The starting design is a 94-residue helical minibinder that lays its second helix across a largely hydrophobic patch of inosine-5'-monophosphate dehydrogenase from Desulfovibrionales. All structures and outcomes here come from prediction, not from measurement.

Target sequence: MLKAKDIMTAQVVTLTPDTSIAEAAQTLLEKRINGCPVVNASGKLVGILCQSDLVAQQKRLSLPTVFTLLDGLVPMTSMADLDREMEKIAAISVSQAMTPDPQTVTPETPVEDVATLMVDRGFHTVPVMEAGRVCGVIGMEDILRTLSARK

Starting binder: SSLREEYREILARLRTLLEEGKKEIVEAFMLLIMIQIRIQFEESGEFNEEIVELYEEIFEDFIELAEEYGLPEEARIVFESEREYFREIVKKRR

Computed backbone of the complex, before any changes:
Amino acid sequence: MLKAKDIMTAQVVTLTPDTSIAEAAQTLLEKRINGCPVVNASGKLVGILCQSDLVAQQKRLSLPTVFTLLDGLVPMTSMADLDREMEKIAAISVSQAMTPDPQTVTPETPVEDVATLMVDRGFHTVPVMEAGRVCGVIGMEDILRTLSARK
Amino acid sequence: SSLREEYREILARLRTLLEEGKKEIVEAFMLLIMIQIRIQFEESGEFNEEIVELYEEIFEDFIELAEEYGLPEEARIVFESEREYFREIVKKRR
């Protein structure tokens, strides 16, 4: 029986609550990951930040309508409003965008239970916790890779 | 299309902000656009040619702005890497 520890990414990329969402976006794109655990200075898990959390900061941002985000569904009266909205976005921290108190699993959690949790709750990323600290991360790609290996 | 007109207005604004020295604000916005593009093409099963052309234009413009205004190399590398990944996805679907 496969368990979370057997499929998890043990080299965990983490963010801090004070990290800007720009730096978070850079990290998620560069590392090609959908989400990161957010860990405070004492090493405690305080949240998770996923790509979808970054998009939620710009609710109206979509690529068919991507360039109405800051001037959205309301007529824009000046480009100064666009500047102000971009400045607000640039000032957002990970702690403001993250999901606090994320669902977690343990290294001993069966892979089937992890997969069920992720599908039923719509999670793309789940931290693996041991002794109060993050020891791994499971993404949907880890689940899919496991299913392919069972062929 | 009105989507391309809207994009070009925003692009002109990004360039103005870069001329004013506001690299960090523009970089943040560009990176969030990259996240949105990534989510869109990973979630979408198909693209029409207009969307493919728009994404190619965005990638090219962002790479050029990053070079022209000296944004951090890491941002330019991300823009280039996302463009190559997008091209691979489009190629597989054609």
């Amino acid at each position: 029986m496969l368990k979370a520890k057997d499929i998890m990414t043990a080299q965990v990329v983490t963010l801090t609550p004070d990290t800007s969402i720009a730096e978070a976006a850079q990290t998620l794109l560069e590392k090609r990951i959908n989400g990161c655990p957010v860990v405070n200075a004492s090493g405690k898990l305080v949240g998770i930040l996923c790509q979808s959390d970054l998009v939620a900061q710009q609710k109206r941002l979509s690529l068919p309508t991507v360039f109405t985000l800051l001037d959205g569904l309301v007529p824009m009266t000046s480009m100064a409003d666009l500047d102000r909205e971009m400045e607000k976005i640039a000032a957002i921290s990970v702690s403001q965008a993250m999901t606090p108190d994320p669902q977690t699993v343990t290294p001993e959690t069966p892979v089937e239970d992890v997969a069920t949790l992720m599908v039923d709750r719509g999670f793309h990323t789940v931290p693996v916790m041991e002794a109060g600290r993050v020891c791994g991360v499971i993404g949907m790609e880890d689940i899919l890779r496991t299913l392919s290996a069972r062929k | 299309s009105s989507l391309r007109e809207e994009y070009r207005e925003i692009l002109a604004r990004l360039r103005t902000l870069l001329e004013e020295g506001k690299k960090e604000i523009v970089e943040a916005f560009m990176l969030l656009i990259m996240i949105q593009i990534r989510i869109q093409f990973e979630e979408s099963g198909e693209f029409n040619e207009e969307i493919v052309e728009l994404y190619e234009e965005i990638f090219e413009d962002f790479i050029e702005l990053a070079e022209e205004y000296g944004l951090p190399e890491e941002a330019r590398i991300v823009f280039e890497s996302e463009r190559e990944y997008f091209r691979e996805i489009v190629k597989k679907r054609r």

At the center, binder Leu32 sits among target Ile21, Leu54, Gln58 and Ile89, while binder Ile35 meets target Ala25, Leu29, Gln51 and Leu54. The binder's helix 1 flanks this patch near target Asp83 and Met86, and helix 4 runs past target Gln26, Glu30 and Arg32. Each variant is built on the best design so far, called the parent, and compared with it.

## Positions 13 and 31

What does R13W/L31Q do? The variant ranks worse than the starting design. Binder Trp13 still rests against target Met79 and Leu82 but cannot reproduce the arginine's salt bridge to Asp83. Binder Gln31 gains a hydrogen bond to target Gln26 while losing the leucine's contact with Ala22, and helix 4 loses its hydrogen bonds to the target. Either substitution could be responsible, and neither is kept.

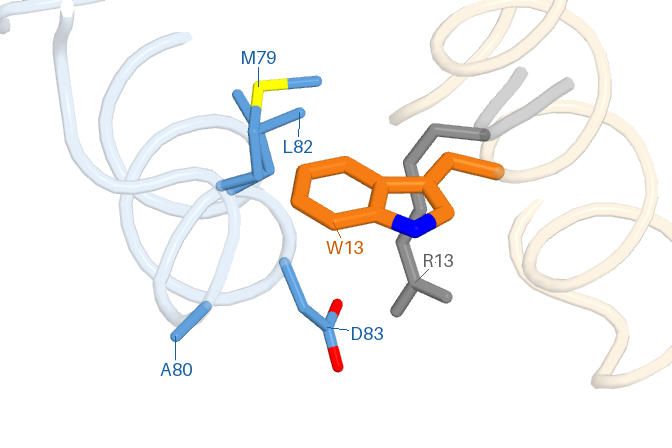
R13W beside target Met79, Leu82 and Asp83, with the old side chain in gray, the new in orange and target residues in blue. Here and below, any dashes link polar atoms that lie close in one sampled model; the text follows the consensus of the predictions, so the two can differ.

## Helix 1, the loop and helix 2

How does L3I/K22F/A28R/I39M fare? It scores far below the parent, and the binder cannot be placed reliably. In the parent, binder Lys22 pairs with target Glu87, Ala28 lies against target Ala90, and Ile39 meets target Gln51 and Val55. A long, charged arginine may fit poorly at 28, but that is only an inference.

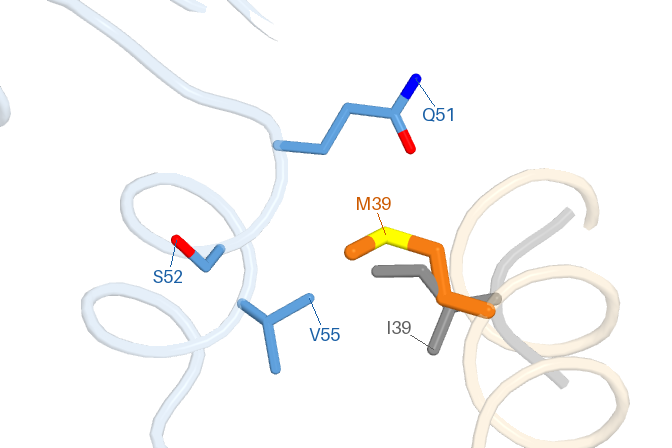
I39M with target Gln51, Ser52 and Val55.

## Methionine at the center

Does E9D/L32M make a difference? The pair is predicted to be harmless but no improvement, so the parent stays. Binder Met32 touches the same target residues as leucine and adds a backbone hydrogen bond with target Gln58, suggesting that this pocket accepts another flexible hydrophobic side chain. Either acid at binder position 9 only grazes target Met79.

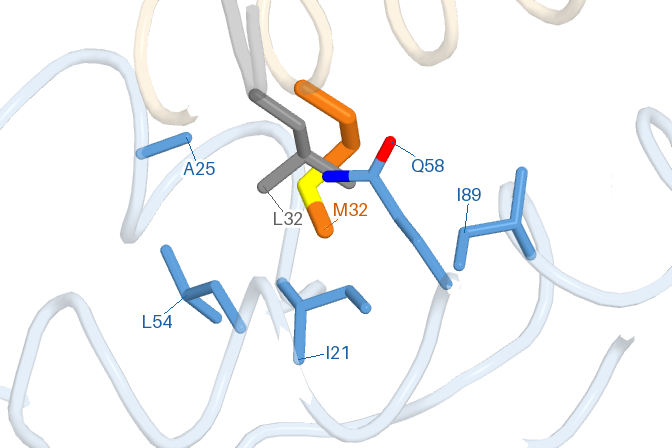
L32M among target Ile21, Ala25, Leu54, Gln58 and Ile89.

## A tyrosine and rearranged acids

What comes of I10D/L17Y/Q40E/E74V? Predicted binding is much weaker. Binder Tyr17 reaches beyond the leucine's partners, target Asp83 and Met86, to Met79 and Leu82, and hydrogen bonds to Asp83. Yet binder Arg13 loses its salt bridge to that aspartate, and Val74 lacks the earlier backbone hydrogen bond to target Gln26. Binder Asp10 and Glu40 also bring charge near hydrophobic target residues, which may outweigh the added contacts.

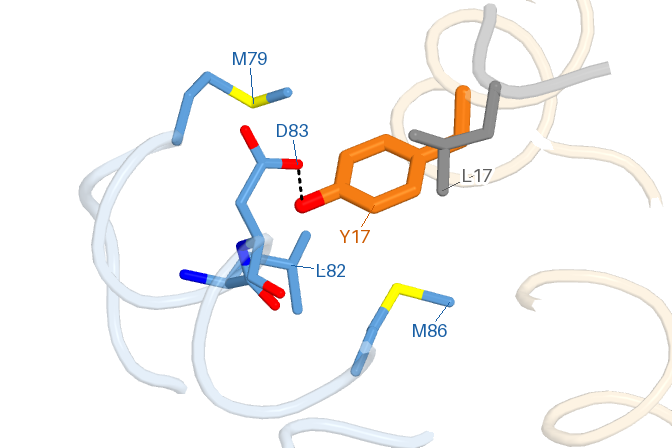
L17Y with target Met79, Leu82, Asp83 and Met86.

## Facing the target's loop

Where does I10L/F29H/Q36E/E74D land? It scores below the parent. Binder Leu10 and His29 engage target Pro64, and Glu36 hydrogen bonds to target Thr65 and the Val66 backbone, where glutamine made little contact. Binder Asp74, however, loses the bond to target Gln26. The cost may lie there, or in swapping phenylalanine for a more polar ring beside target Met86.

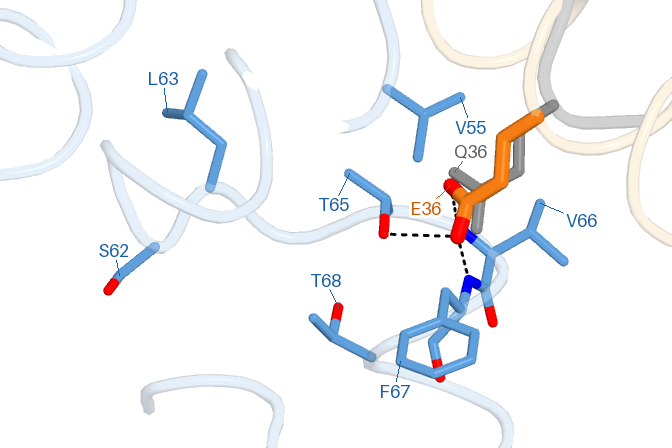
Q36E near target Val55, Thr65, Val66 and Phe67.

## Valine at position 28

What about E9D/A28V? The calculation strongly disfavors it. E9D appeared earlier without apparent harm, so suspicion falls on binder Val28. It touches target Ala90 just as alanine does, while binder Leu14 loses target Met86. A shift in seating is possible, but these contacts do not explain so large a drop.

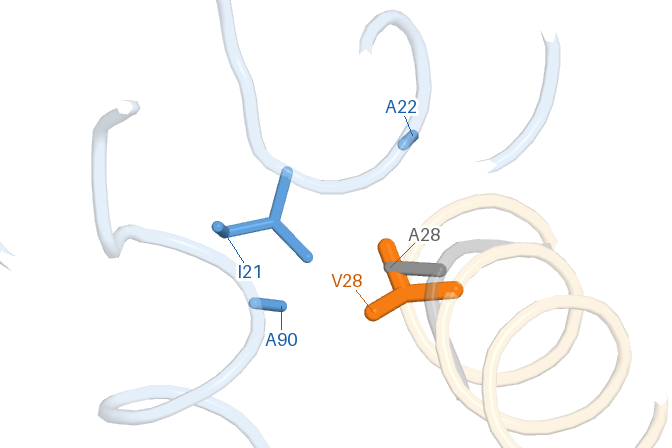
A28V with target Ile21, Ala22 and Ala90.

## Glycine at position 28

And how does A28G/E82I compare? It ranks far worse, with no dependable model of the complex. In the parent, binder Ala28 contacts target Ala90 and binder Glu82 contacts target Leu29. Glycine removes the methyl group and tends to destabilize helices, a plausible cost that cannot be separated from the effect of Ile82.

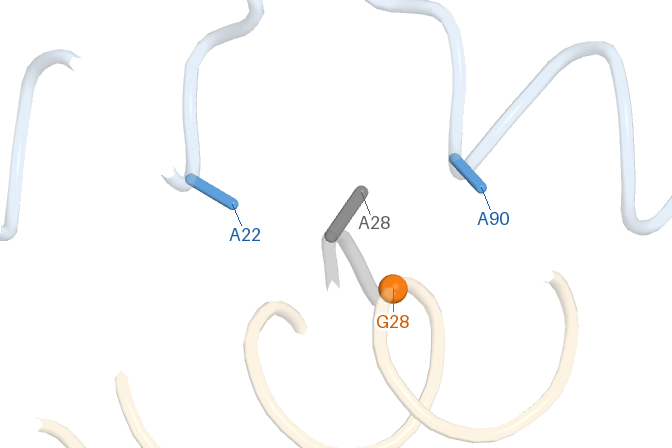
A28G beside target Ala22 and Ala90.

## Threonine at position 28

What happens with A28T/E74R? Predicted binding is stronger, and this variant becomes the parent. Binder Arg74 retains the backbone hydrogen bond to target Gln26 and adds salt bridges to Glu23 and Glu30, acids that would tend to repel the old glutamate.

Binder Thr28 extends the alanine's contact with target Ala90 to Ala22 and Ile89. Threonine is about as large as valine, so bulk alone is unlikely to explain the valine result. The charge reversal is an appealing reason for the gain, though neither substitution is tested alone.

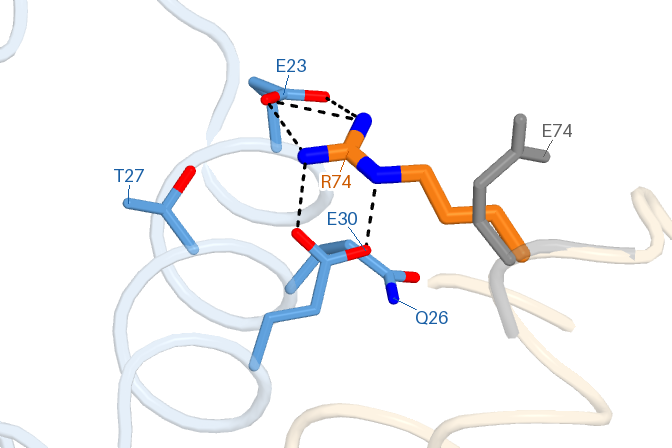
E74R with target Glu23, Gln26, Thr27 and Glu30.

## Charges around the rim

How does the new parent respond to E6K/I37V/E42D/E82R? The set is predicted to be harmful. Binder Lys6 forms a salt bridge with target Asp71, replacing the glutamate's contact with Gly72. But the shorter Val37 no longer reaches target Val66, Asp42 loses a faint contact with target Gln51, and binder Leu3 leaves target Leu69 and Leu70. A salt bridge at the edge may not repay the lost hydrophobic packing.

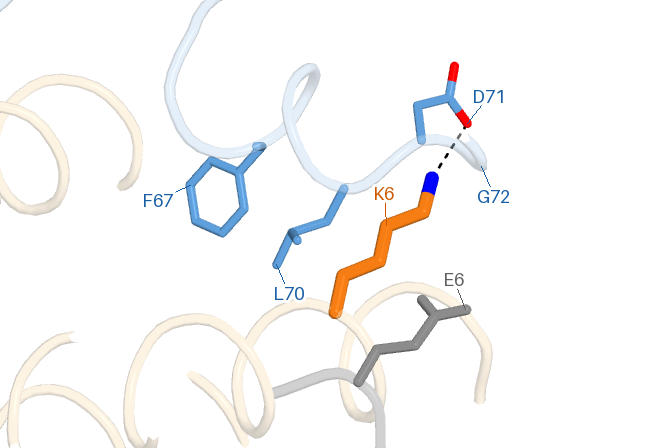
E6K near target Leu70, Asp71 and Gly72, with the old binder superimposed on the new pose.

## Amides on helix 2

What is the effect of L3A/E9K/Q36N/E42Q? It scores above the parent, and all four substitutions are carried forward. Binder Asn36 keeps the glutamine's contacts with target Thr65 and Val66, reaches Phe67, and hydrogen bonds to Gln58 and the Val66 backbone. Binder Gln42 hydrogen bonds to target Asn34 and Gln51, where glutamate hardly engaged.

Amides can both donate and accept hydrogen bonds, which may suit these polar partners. Binder Ala3 and Lys9 only skim the target, although they could contribute too.

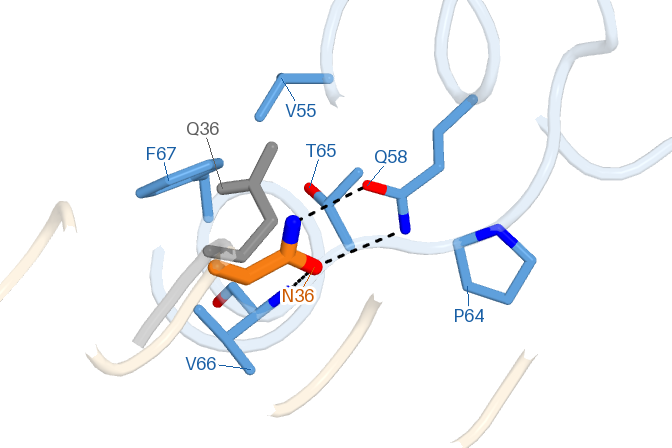
Q36N with target Gln58, Thr65, Val66 and Phe67.

## Positions 7, 11, 36 and 42

Does Y7W/L11A/N36S/Q42E shift the ranking? It comes out about level, and the parent is retained. Binder Ser36 still bonds to the target's Val66 backbone but not to Gln58, and Glu42 gives up the glutamine's hydrogen bonds. Binder positions 7 and 11 have little or no target contact. The lost bonds thus look dispensable, unless other changes, such as binder Arg38 bonding to target Gln51, compensate.

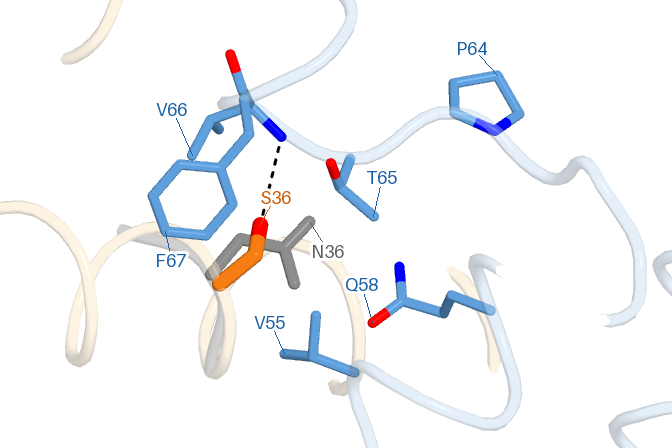
N36S with target Gln58, Thr65, Val66 and Phe67.

## Along helix 4

What follows from K9E/S81T/E82R/Y85N? Predicted binding is weaker. Binder Ser81 hydrogen bonds to target Arg32 and binder Tyr85 leans on it, whereas neither replacement holds a steady contact. Binder Arg82 still touches target Leu29 but puts a positive charge near Arg32. Together, these changes probably make helix 4 a poorer neighbor for that arginine.

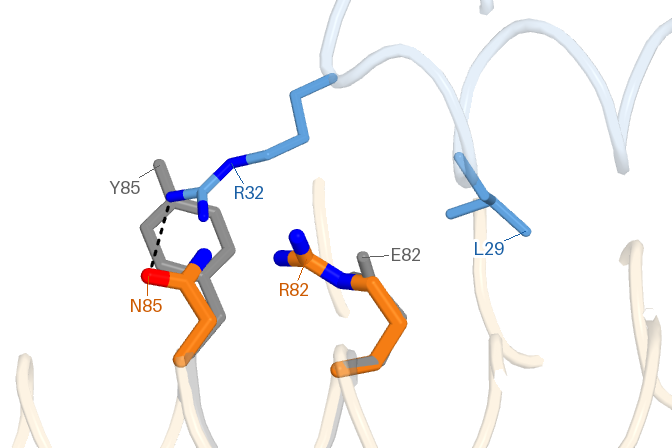
E82R and Y85N with target Leu29 and Arg32.

## Both flanks at once

How is L17V/K22I/M34F/E82N judged? It is heavily disfavored by the calculation, which finds no trustworthy binding arrangement. Every replaced residue has a target partner in the parent: Leu17 has Asp83 and Met86, Lys22 has Glu87, and Met34 and Glu82 share Leu29. Disturbing both flanks may be too much, but no single cause can be identified.

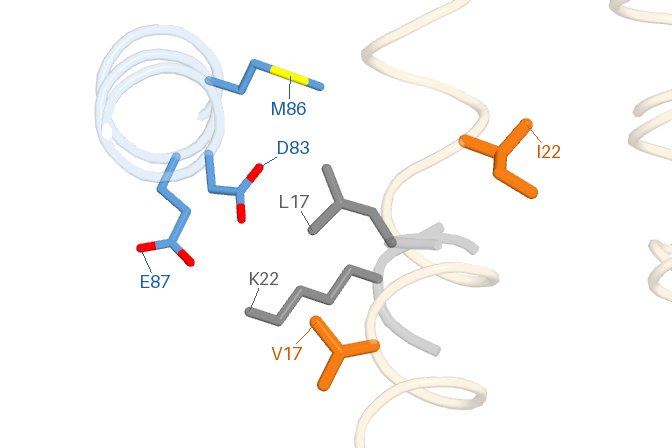
L17V and K22I near target Asp83, Met86 and Glu87, with the variant superimposed on the parent's pose.

## Leucine at position 13

Where does R13L/Y85T rank? Far worse than the parent. Binder Leu13 keeps contact with target Leu82 but forfeits the salt bridge to Asp83, while binder Thr85 trades the tyrosine's packing against target Arg32 for a hydrogen bond. Helix 2 contacts shift as well, with binder Thr28 leaving target Ala90. The missing charge pair is a likely contributor.

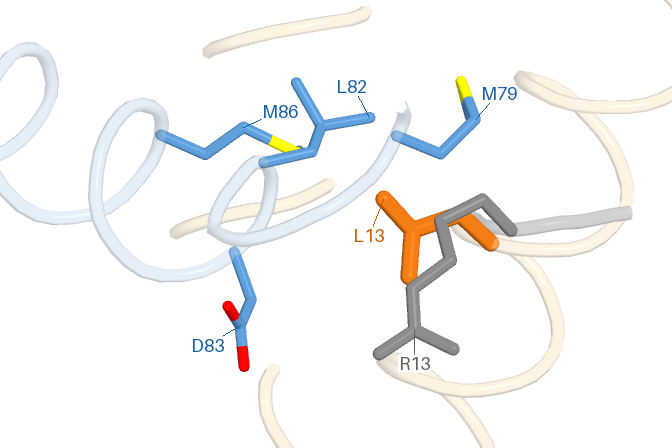
R13L with target Met79, Leu82, Asp83 and Met86.

## Histidine at position 13

What does R13H/L31M/I39Q/I58F bring? The variant scores below the parent. Binder His13 offers target Asp83 a hydrogen bond in place of the salt bridge, Met31 loses target Ala22, and Gln39 gives up the isoleucine's packing against target Gln51 and Phe67. Binder Phe58 newly reaches target Val66 and Leu69, apparently without making up the difference.

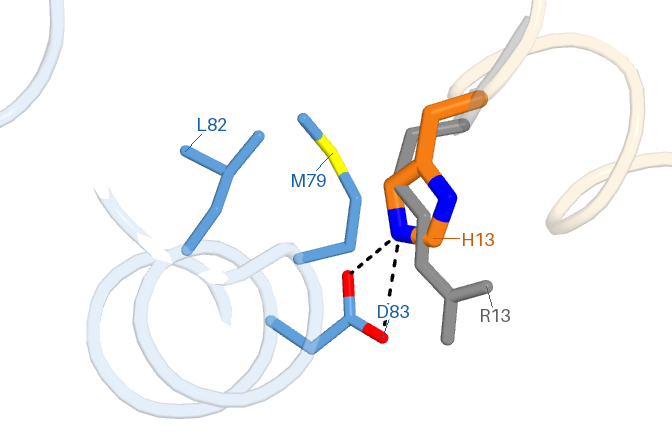
R13H beside target Met79, Leu82 and Asp83.

## Positions 25 and 38

Does I25L/R38Q matter? Predicted binding is essentially unchanged, and the pair is not adopted. Binder Leu25 covers target Met86 and Glu87 as isoleucine does. Binder Gln38 removes a positive charge near target Arg32 and bonds to target Gln51 instead of the Leu29 backbone. Any relief may be offset elsewhere, as binder Lys22 loses its salt bridge to target Glu87.

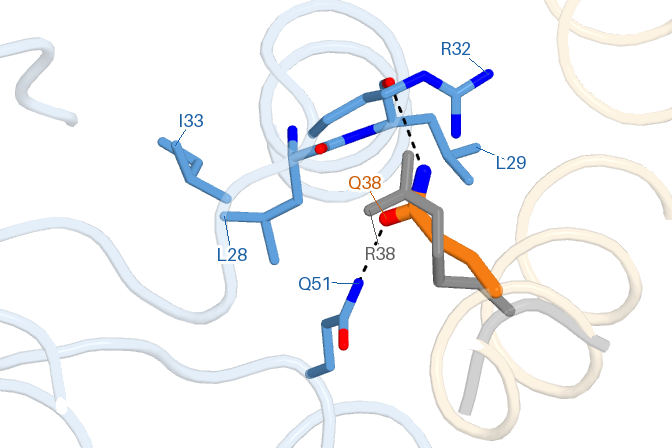
R38Q with target Leu28, Leu29, Arg32, Ile33 and Gln51.

## Serine and tryptophan

How does N36S/S81W turn out? It ranks alongside the parent, which stays in place. Binder Ser36 again keeps the asparagine's bond to the target's Val66 backbone and drops the one to Gln58. Binder Trp81 lies against target Glu30 and has a backbone hydrogen bond with Arg32, the serine's old partner, so this site seems to have room for a large ring.

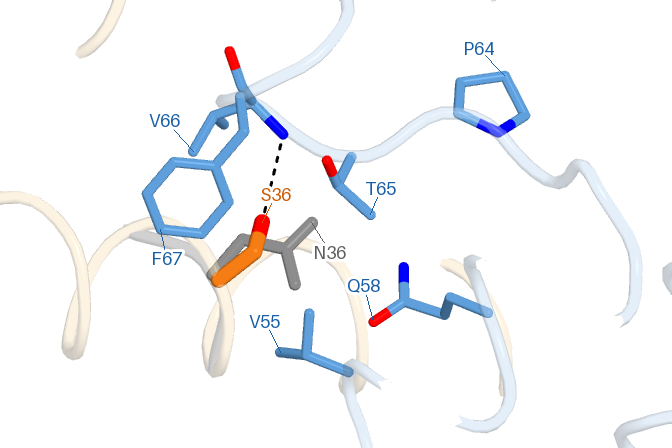
N36S near target Gln58, Pro64, Val66 and Phe67.

## The resulting design

The best design is the one carrying L3A/E9K/A28T/Q36N/E42Q/E74R. It ranks far better than the start, and its interface is predicted with confidence.

Final binder: SSAREEYRKILARLRTLLEEGKKEIVETFMLLIMINIRIQFQESGEFNEEIVELYEEIFEDFIELAEEYGLPERARIVFESEREYFREIVKKRR

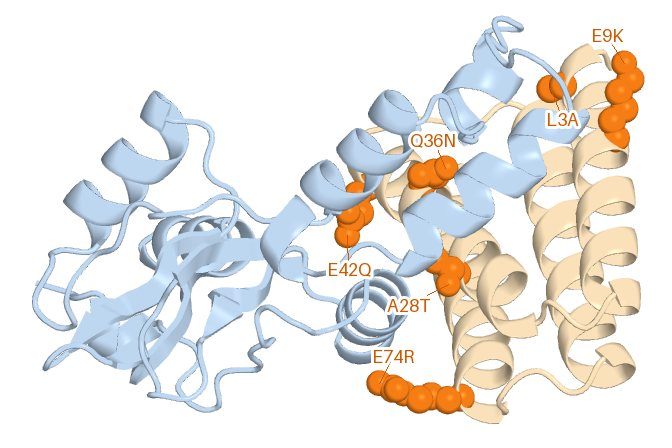
The whole final complex, with the target in pale blue, the binder in pale orange and side chains that differ from the start as orange spheres.

## What this target wants

The predictions favor a hydrophobic center on helix 2. Binder Leu32 and Ile35 cover the patch around target Leu54, Ile39 meets target Phe67, and binder Leu14, Leu17, Ile25 and Phe29 surround target Met86. Methionine at 32 and leucine at 25 appear tolerated. Position 28 looks selective: alanine and threonine serve, while variants with glycine, valine or arginine rank far worse.

Around that center, the favored binder complements the target's charges, with Arg13 facing target Asp83, Lys22 facing Glu87, and Arg74 facing Glu23 and Glu30. At binder position 36, a small neutral side chain such as asparagine or serine can bond to the target's Val66 backbone. Glutamine suits position 42 without appearing essential, and binder Ser81 and Tyr85 hold target Arg32.

The calculation disfavors variants that replace binder Arg13 or Glu82, bring acids against the target's Pro64 to Phe67 stretch, or strip target Arg32 of its partners. Because substitutions always come in groups, these are patterns rather than isolated effects. Across them, the predictions favor adding polar contacts while keeping the central packing intact.